User: What surface does this nanobody cover on its target, a copper-binding protein from a Candidatus Rokubacteria bacterium?

Target: MISLARLSGQAPDGPVTMKTSPTDVGIAGFAFGPTKLTIAPGQYVTWTNADDSPHQITLAQSQERSAVLLKGQSHTQAFATAGVYEYTCGLHPNMKGSVEVK

Starting nanobody: QVQLQESGGGSVQAGGSLRLSCVASGSTSGIILTDWYRQAPGKQRELVAGILSTGETYYGDFVKGRFTISRDNAKNTVYLQMDSLKPEDTAVYYCAAYRLSGSGSGSYYWGHGTQVTVSS

Modelled complex:
């Protein structure tokens, strides 16, 4: 999985229509960008850590957690079912974000 | 308002062991995470290990299996046991603590670092 991830903090924003670029969330400055993301069912989200500090995606309801993401590492997750999925950084729980699937 | 002091660094031959200590003082009740980082000359600082207040731990990919992080809450101390040391482990090791305030704001506090030198 890590070998397929892109480093969003190092990759340029290129033409999206020619290369699939599902919704990306950057992790920088101890914050998620964007904080709120809307996707369709079956799309996936890729989080990429640009901070020196490690981070981790922890879903609030399921408590499912990604691996700890060191600088430049990414986590990708698909969301098949409509709903609102709140998450935090599992290491820094004051960092919050959400994915709305509709 | 958190002060961190590292100790336990020094020189050791390859294959040897060291135990680093990080003692926290000040407003320690809000610390939820303590990390060890290292930085060798000319290299970027990199995560070595971390321990959450819940007791959960994590490690940088390159050190997993050789180092063990632990905590003694009574002494406000976090340890890094380093075994099977290699010359590439030579670096300054820094303790860092992440504290949440009552309002939920988070801040990192850093120690001054302790030198670890591993001779071949």
């Amino acid at each position: 999985m890590i070998s397929l991830a892109r480093l969003s903090g190092q990759a340029p924003d290129g033409p999206v229509t020619m290369k699939t670029s599902p919704t990306d969330v950057g992790i920088a400055g101890f914050a998620f960008g964007p904080t709120k993301l809307t996707i369709a069912p079956g799309q996936y989200v890729t989080w990429t850590n640009a901070d020196d500090s490690p981070h981790q995606i922890t879903l609030a309801q399921s408590q499912e957690r990604s691996a700890v993401l060191l600088k430049g590492q990414s986590h990708t997750q698909a969301f098949a079912t409509a709903g609102v999925y709140e998450y935090t950084c599992g290491l820094h729980p004051n960092m919050k974000g959400s994915v709305e699937v509709k | 308002q958190v002060q961190l002091q590292e100790s336990g660094g020094g020189s050791v031959q390859a294959g040897g062991s060291l135990r680093l200590s990080c003692v926290a003082s000040g407003s320690t009740s809000g610390i939820i995470l303590t990390d060890w980082y290292r930085q060798a000359p000319g290299k970027q600082r990199e995560l070595v290990a971390g321990i959450l207040s819940t007791g959960e731990t994590y490690y940088g990919d390159f050190v997993k299996g050789r180092f063990t992080i632990s905590r003694d809450n009574a002494k406000n101390t976090v340890y890094l046991q380093m075994d099977s040391l290699k010359p590439e482990d030579t670096a300054v090791y820094y303790c860092a603590a992440y504290r949440l305030s009552g309002s939920g704001s988070g801040s990192y506090y850093w120690g001054h670092g302790t030198q670890v030198t591993v001779s071949s």

Reply: It covers a patch made mostly of loops. Target residues F30, P54, V68, L91 and P93 offer nonpolar surface, H92 and N94 add polar groups, and D52 and R65 form salt bridges with the binder's R45 and E56. All structures and outcomes here are computed, and none comes from an experiment.

Numbering runs sequentially along each chain, without an antibody scheme. Each design is built on and compared with the best so far, called the reference, which is initially the starting nanobody.

User: The binder's L33, in CDR1, rests against target H92. What does L33A do?

Reply: Predicted binding is weaker, and the nanobody cannot be placed reliably on the target. Alanine lacks most of leucine's nonpolar surface, so it may remove support that this interface needs.

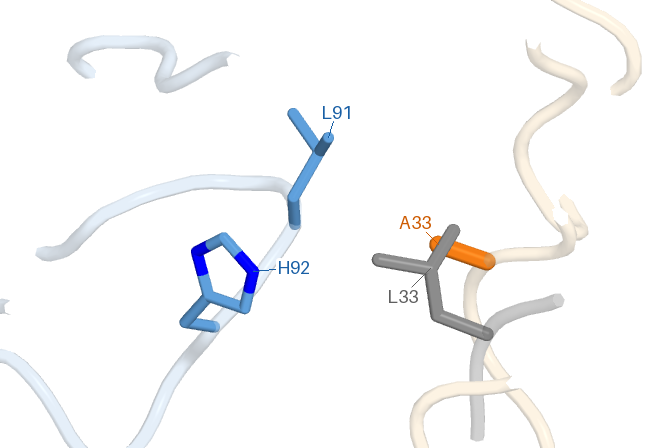
The L33A site is shown with target L91 and H92, with the old side chain in gray, the new one in orange and target residues in blue. Here and below, any dashes link polar atoms that lie close in one sampled model; the text follows the consensus of the predictions, so the two can differ.

User: G106 in the binder's CDR3 only grazes target N94. How does G106F fare?

Reply: The calculation strongly disfavors it and gives no dependable binding geometry. The phenyl ring may be too bulky here, or the loop may need glycine's backbone freedom.

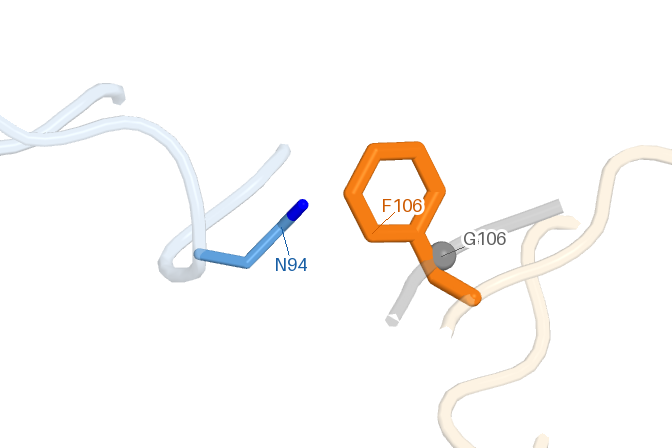
G106F is laid onto the reference pose beside target N94.

User: Binder G104, in the same loop, also brushes target N94. What about G104Q?

Reply: Predicted affinity decreases. The arrangement of the complex is uncertain, and with so little contact to lose, the cause may be a change in the loop's preferred shape.

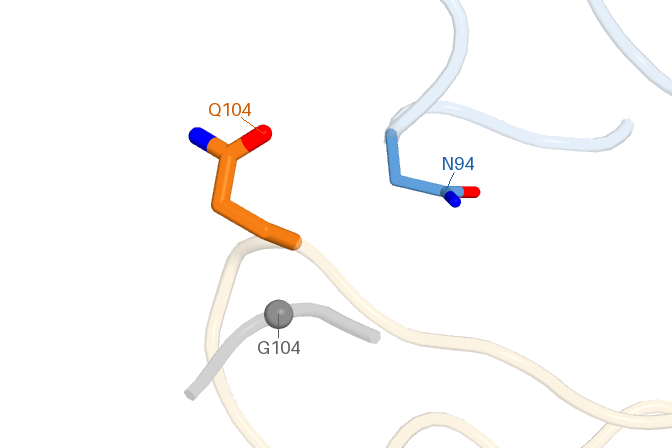
G104Q is shown with target N94.

User: L100 in CDR3 lies against target N94. What happens with L100N?

Reply: The modelled interaction gets much weaker, with no well-defined way of docking. Two asparagines can hydrogen bond in principle, but leucine's nonpolar bulk seems more useful, either against the target or within the loop.

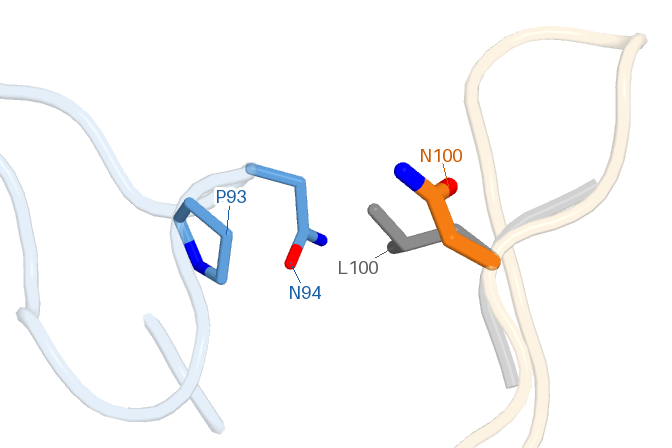
L100N is overlaid on the reference pose near target P93 and N94.

User: Back at binder G106, with its faint contact to target N94, what does G106H give?

Reply: Predicted binding is greatly reduced, and the binder's placement is unclear. A polar ring and a nonpolar ring both fare badly here, which suggests that size or backbone flexibility matters more than polarity.

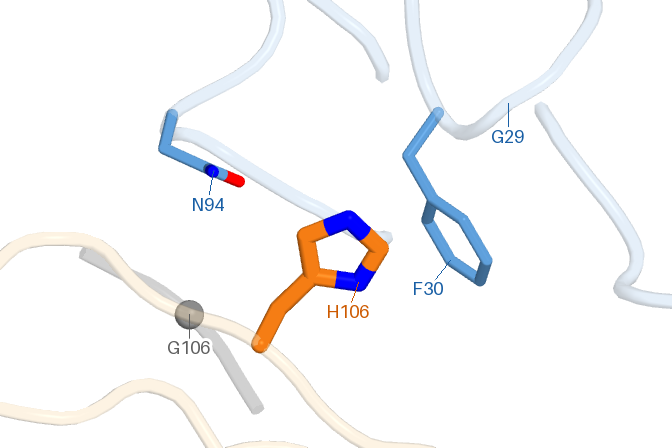
G106H appears with target G29, F30 and N94.

User: The binder's L52, in CDR2, meets target L91. How does L52N compare?

Reply: Predicted affinity decreases sharply, and no trustworthy complex emerges. Two touching leucines shield each other from water, a role that a polar amide probably fills poorly.

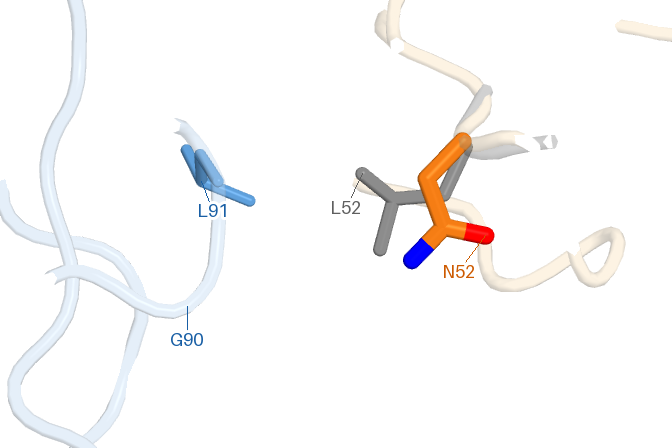
L52N is laid onto the reference pose beside target G90 and L91.

User: I32 in CDR1 sits against target P93. What does I32N do?

Reply: Predicted binding is much stronger, and this design becomes the reference. N32 gives up the P93 contact and forms a hydrogen bond to the backbone of target L91, while binder L33 loses its contact with target H92. The likely gain is that the short amide satisfies an exposed backbone group. Because hydrogen bonds are directional, it may also position CDR1 more precisely than isoleucine does.

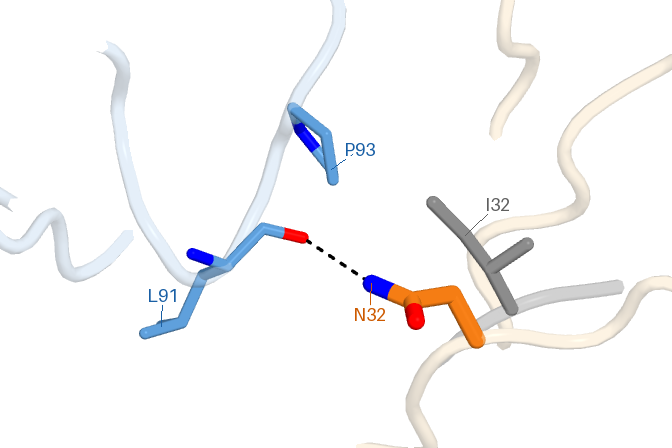
I32N is shown with target L91 and P93.

User: With N32 carried forward, Y58 in CDR2 touches target P54, V68 and L91. What about Y58R?

Reply: This substitution is heavily disfavored by the calculation, which leaves the binding geometry unresolved. Those target residues are all nonpolar, and probably suit a flat aromatic ring better than a flexible, charged chain.

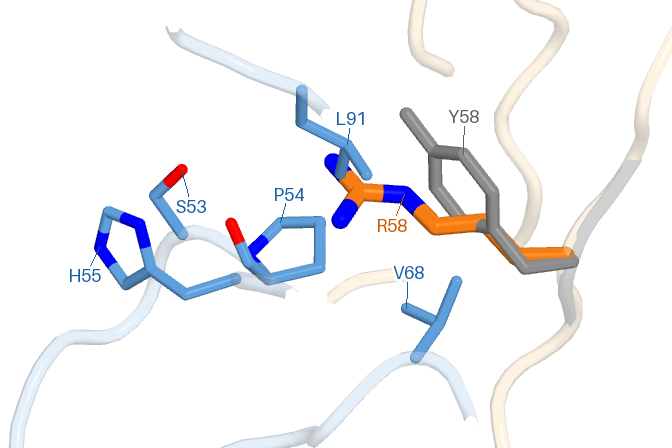
Y58R is overlaid on the reference pose near target P54, V68 and L91.

User: Y108 in CDR3 lies against target F30 and H92 and hydrogen bonds to S53 and H92. How does Y108R fare?

Reply: Predicted binding is far weaker. No reliable arrangement shows where the arginine goes. It can donate hydrogen bonds, but presumably cannot reproduce tyrosine's combination of ring packing and a rigidly placed hydroxyl.

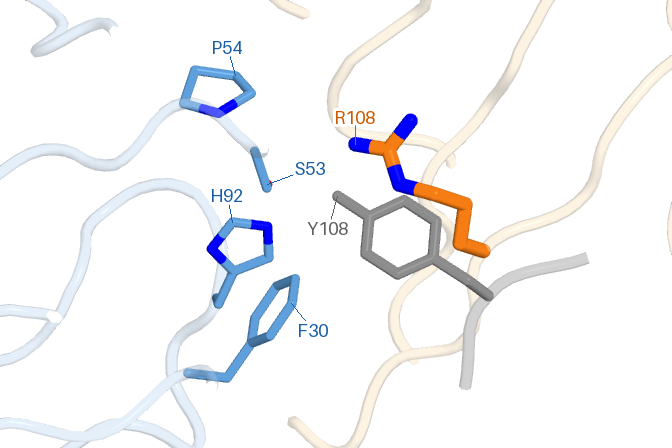
Y108R appears with target F30, S53, P54 and H92.

User: What if binder Y58, on target P54, V68 and L91, takes a negative charge through Y58E?

Reply: There is a large decrease in predicted affinity, and the docking is again uncertain. Since both charges fare badly, the likely problem is replacing a ring with a water-loving group on a nonpolar patch.

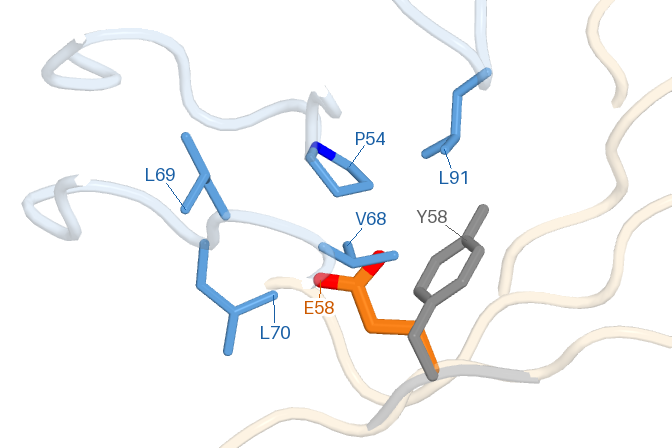
Y58E is laid onto the reference pose near target P54, V68, L70 and L91.

User: Binder L52 still contacts target L91. What does L52D give?

Reply: The modelled interaction gets weaker. The new aspartate keeps no consistent contact with the target, although binder L33 regains its contact with target H92. Together with L52N, this suggests that target L91 needs a nonpolar partner here.

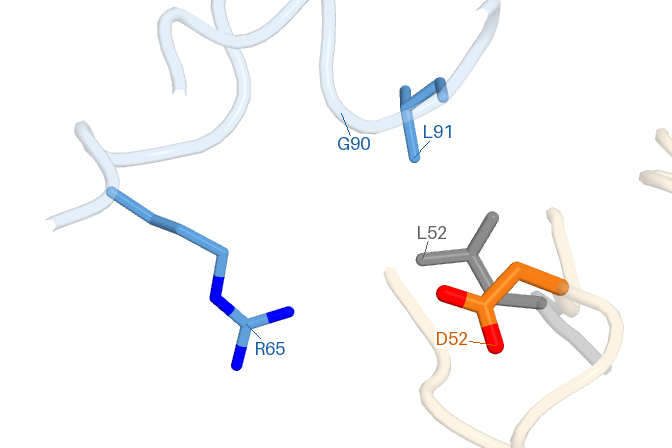
L52D is shown with target R65, G90 and L91.

User: E56 in CDR2 forms a salt bridge with target R65. What happens with E56W?

Reply: Predicted binding is reduced. The tryptophan lies against target R65 and V68, and binder D61 gains a contact with target L70. The added packing apparently does not make up for the lost charge pair.

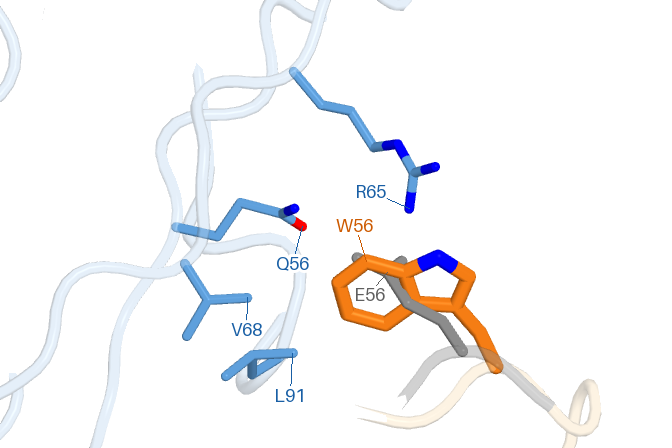
E56W appears with target Q56, R65, V68 and L91.

User: Binder N32 hydrogen bonds to the backbone of target L91. How does N32E compare?

Reply: The calculation disfavors it by a wide margin and yields no dependable complex. Glutamate is longer, is charged and cannot donate a side-chain hydrogen bond, so it would be a poor match if the partner is a backbone carbonyl.

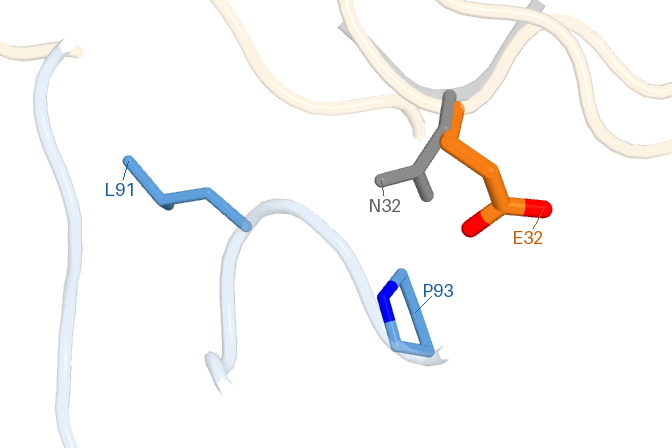
N32E is shown with target L91 and P93.

User: In the current reference, binder L33 touches target L91. What does L33A do in this setting?

Reply: Predicted affinity increases, making I32N/L33A the reference. A33 still touches target L91, and binder N32 adds a hydrogen bond to the backbone of target G90. Binder L47 now reaches target L70, and binder E56 hydrogen bonds to target Q56. In exchange, binder Y58 leaves target L91, and the hydrogen bonds from binder D61 and Y98 to target Q73 and N94, respectively, disappear.

The same substitution is disfavored in the starting nanobody, so its effect depends on position 32. Plausibly, once N32 holds the loop against the target backbone, a smaller neighbor lets it settle into a better fit.

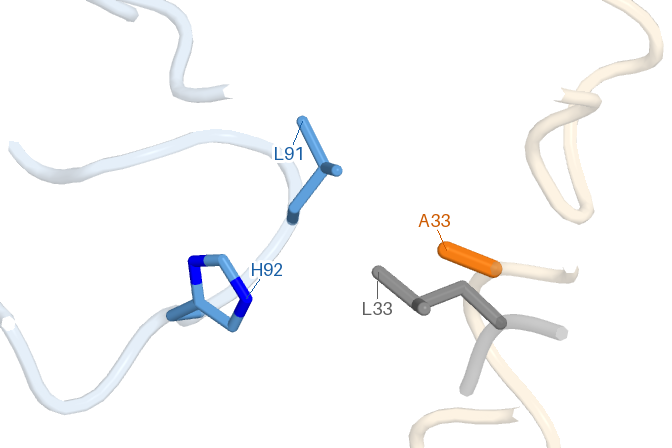
L33A is shown with target L91 and H92.

User: Binder Y58 now rests on target P54 and V68. What about Y58F?

Reply: Predicted binding is weaker. F58 keeps both contacts and adds target L91. Binder N32 gains contact with target P93 and binder L100 with target N94, while binder Y98 trades its contact with target L91 for a hydrogen bond to N94. These changes do not readily explain the result, though tyrosine's hydroxyl appears to matter.

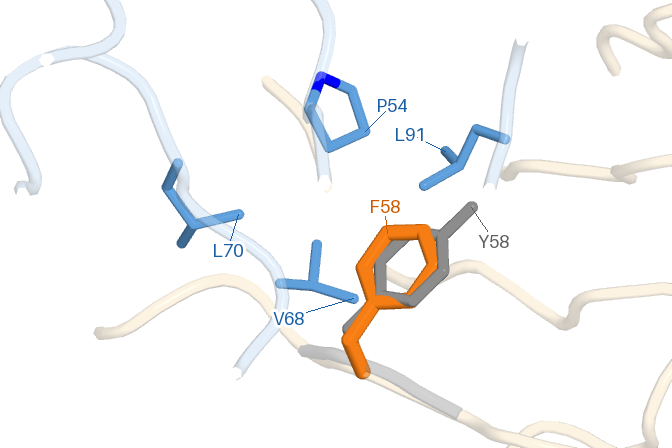
Y58F is shown near target P54, V68, L70 and L91, with the old binder laid onto the new pose.

User: And Y58V, at that same contact with target P54 and V68?

Reply: The modelled interaction becomes far weaker, with no settled placement of the binder. Valine is nonpolar but probably too short to span the patch. Phenylalanine is the least damaging of these replacements, which points to the value of the ring.

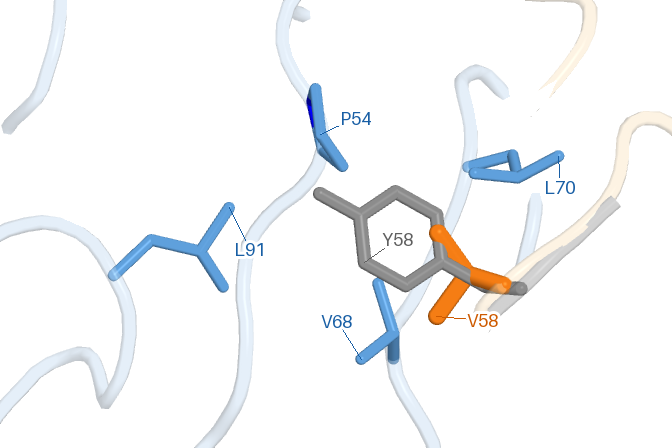
Y58V is overlaid on the reference pose near target P54, V68, L70 and L91.

User: Binder N32 now bonds to the backbones of target G90 and L91. How does N32S fare?

Reply: Predicted affinity decreases. Serine keeps the bond to L91 and touches target P93, but lacks the bond to G90. Binder Y58 regains target L91, binder Y98 shifts from target L91 to N94, and binder L47 loses target L70. Serine's shorter side chain seems unable to bridge the backbone as the amide does.

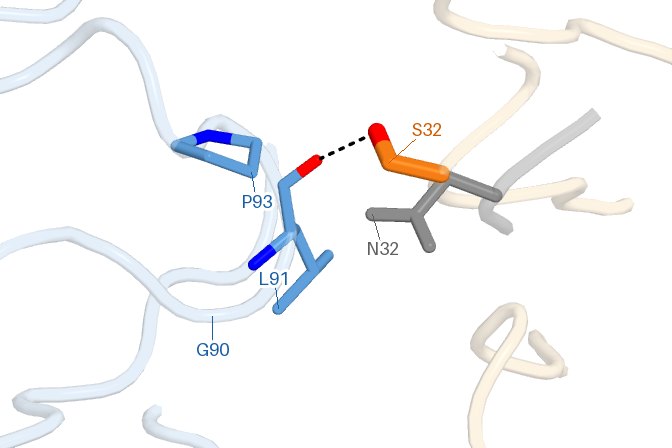
N32S appears with target G90, L91 and P93.

User: S105 in CDR3 makes only glancing contact with target N94. What does S105V do?

Reply: It is disfavored by the calculation. Valine finds no lasting target contact. Elsewhere, binder N32, Y58 and Y98 gain contacts with target P93, L91 and N94, respectively, while binder L47 loses target L70 and Y98 loses L91. The effect may be indirect, with branched valine altering a flexible loop.

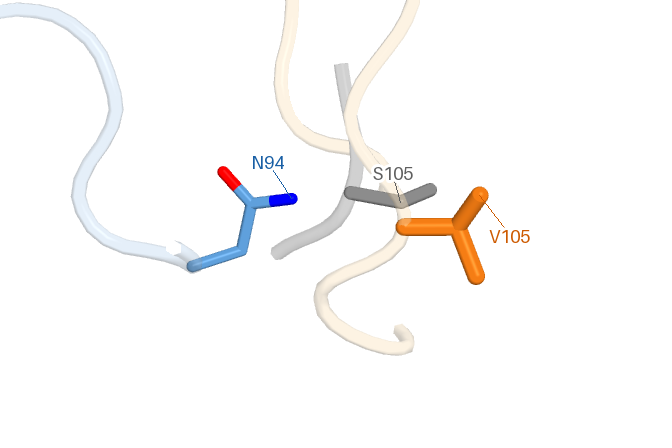
S105V is shown with target N94.

User: Binder E56 pairs with target R65 and hydrogen bonds to target Q56. What happens with E56Y?

Reply: Predicted binding is greatly reduced. Tyrosine touches target V68 and hydrogen bonds to its backbone, but both of glutamate's interactions are gone. As with tryptophan, new contacts seem a poor exchange for a negative charge beside R65.

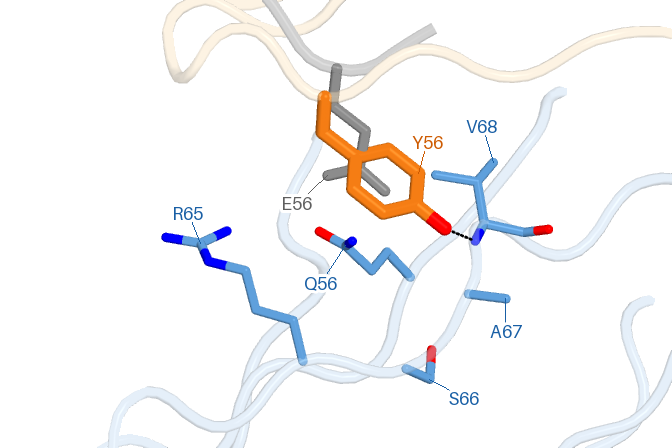
E56Y appears with target Q56, R65, S66, A67 and V68.

User: Which design is best overall, and what does this target want from a binder?

Reply: The best is I32N/L33A, with much stronger predicted binding than the starting nanobody and a confidently modelled interface.

Its sequence is: QVQLQESGGGSVQAGGSLRLSCVASGSTSGINATDWYRQAPGKQRELVAGILSTGETYYGDFVKGRFTISRDNAKNTVYLQMDSLKPEDTAVYYCAAYRLSGSGSGSYYWGHGTQVTVSS

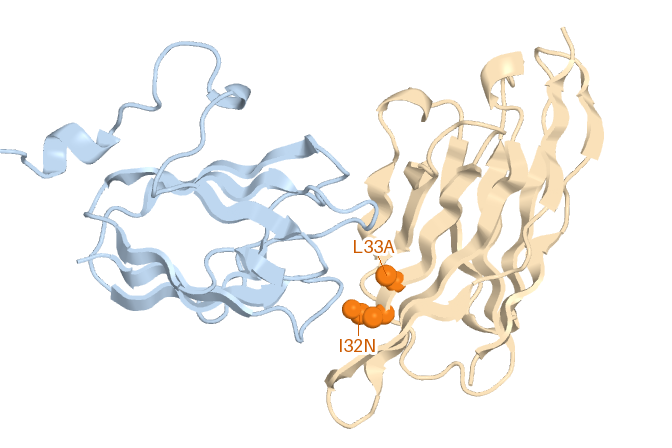
The whole complex shows the target in pale blue and the binder in pale orange, with the I32N/L33A side chains as orange spheres.

In CDR1, the predictions favor asparagine at binder position 32, bonded to the backbone of target G90 and L91. They favor alanine at 33 when that asparagine is present, but not beside the original isoleucine. In CDR2, they favor nonpolar L52 against target L91, acidic E56 beside target R65 and Q56, and tyrosine at 58 over target P54 and V68.

In CDR3, they favor keeping Y108, which meets target F30, S53 and H92, and L100, which ends up against target P93. The modelled interface also includes binder R45 paired with target D52, binder L47 on target P54 and L70, and binder Y98 on target L91 and H92, although no substitution tests these positions.

The predictions disfavor charged replacements at binder positions 32, 58 and 108, polar ones at 52 and 100, aromatic rings at 56, and bulkier side chains in the glycine and serine stretch from 104 to 106. Overall, they favor side chains that match the local chemistry of the target over those that simply add contacts.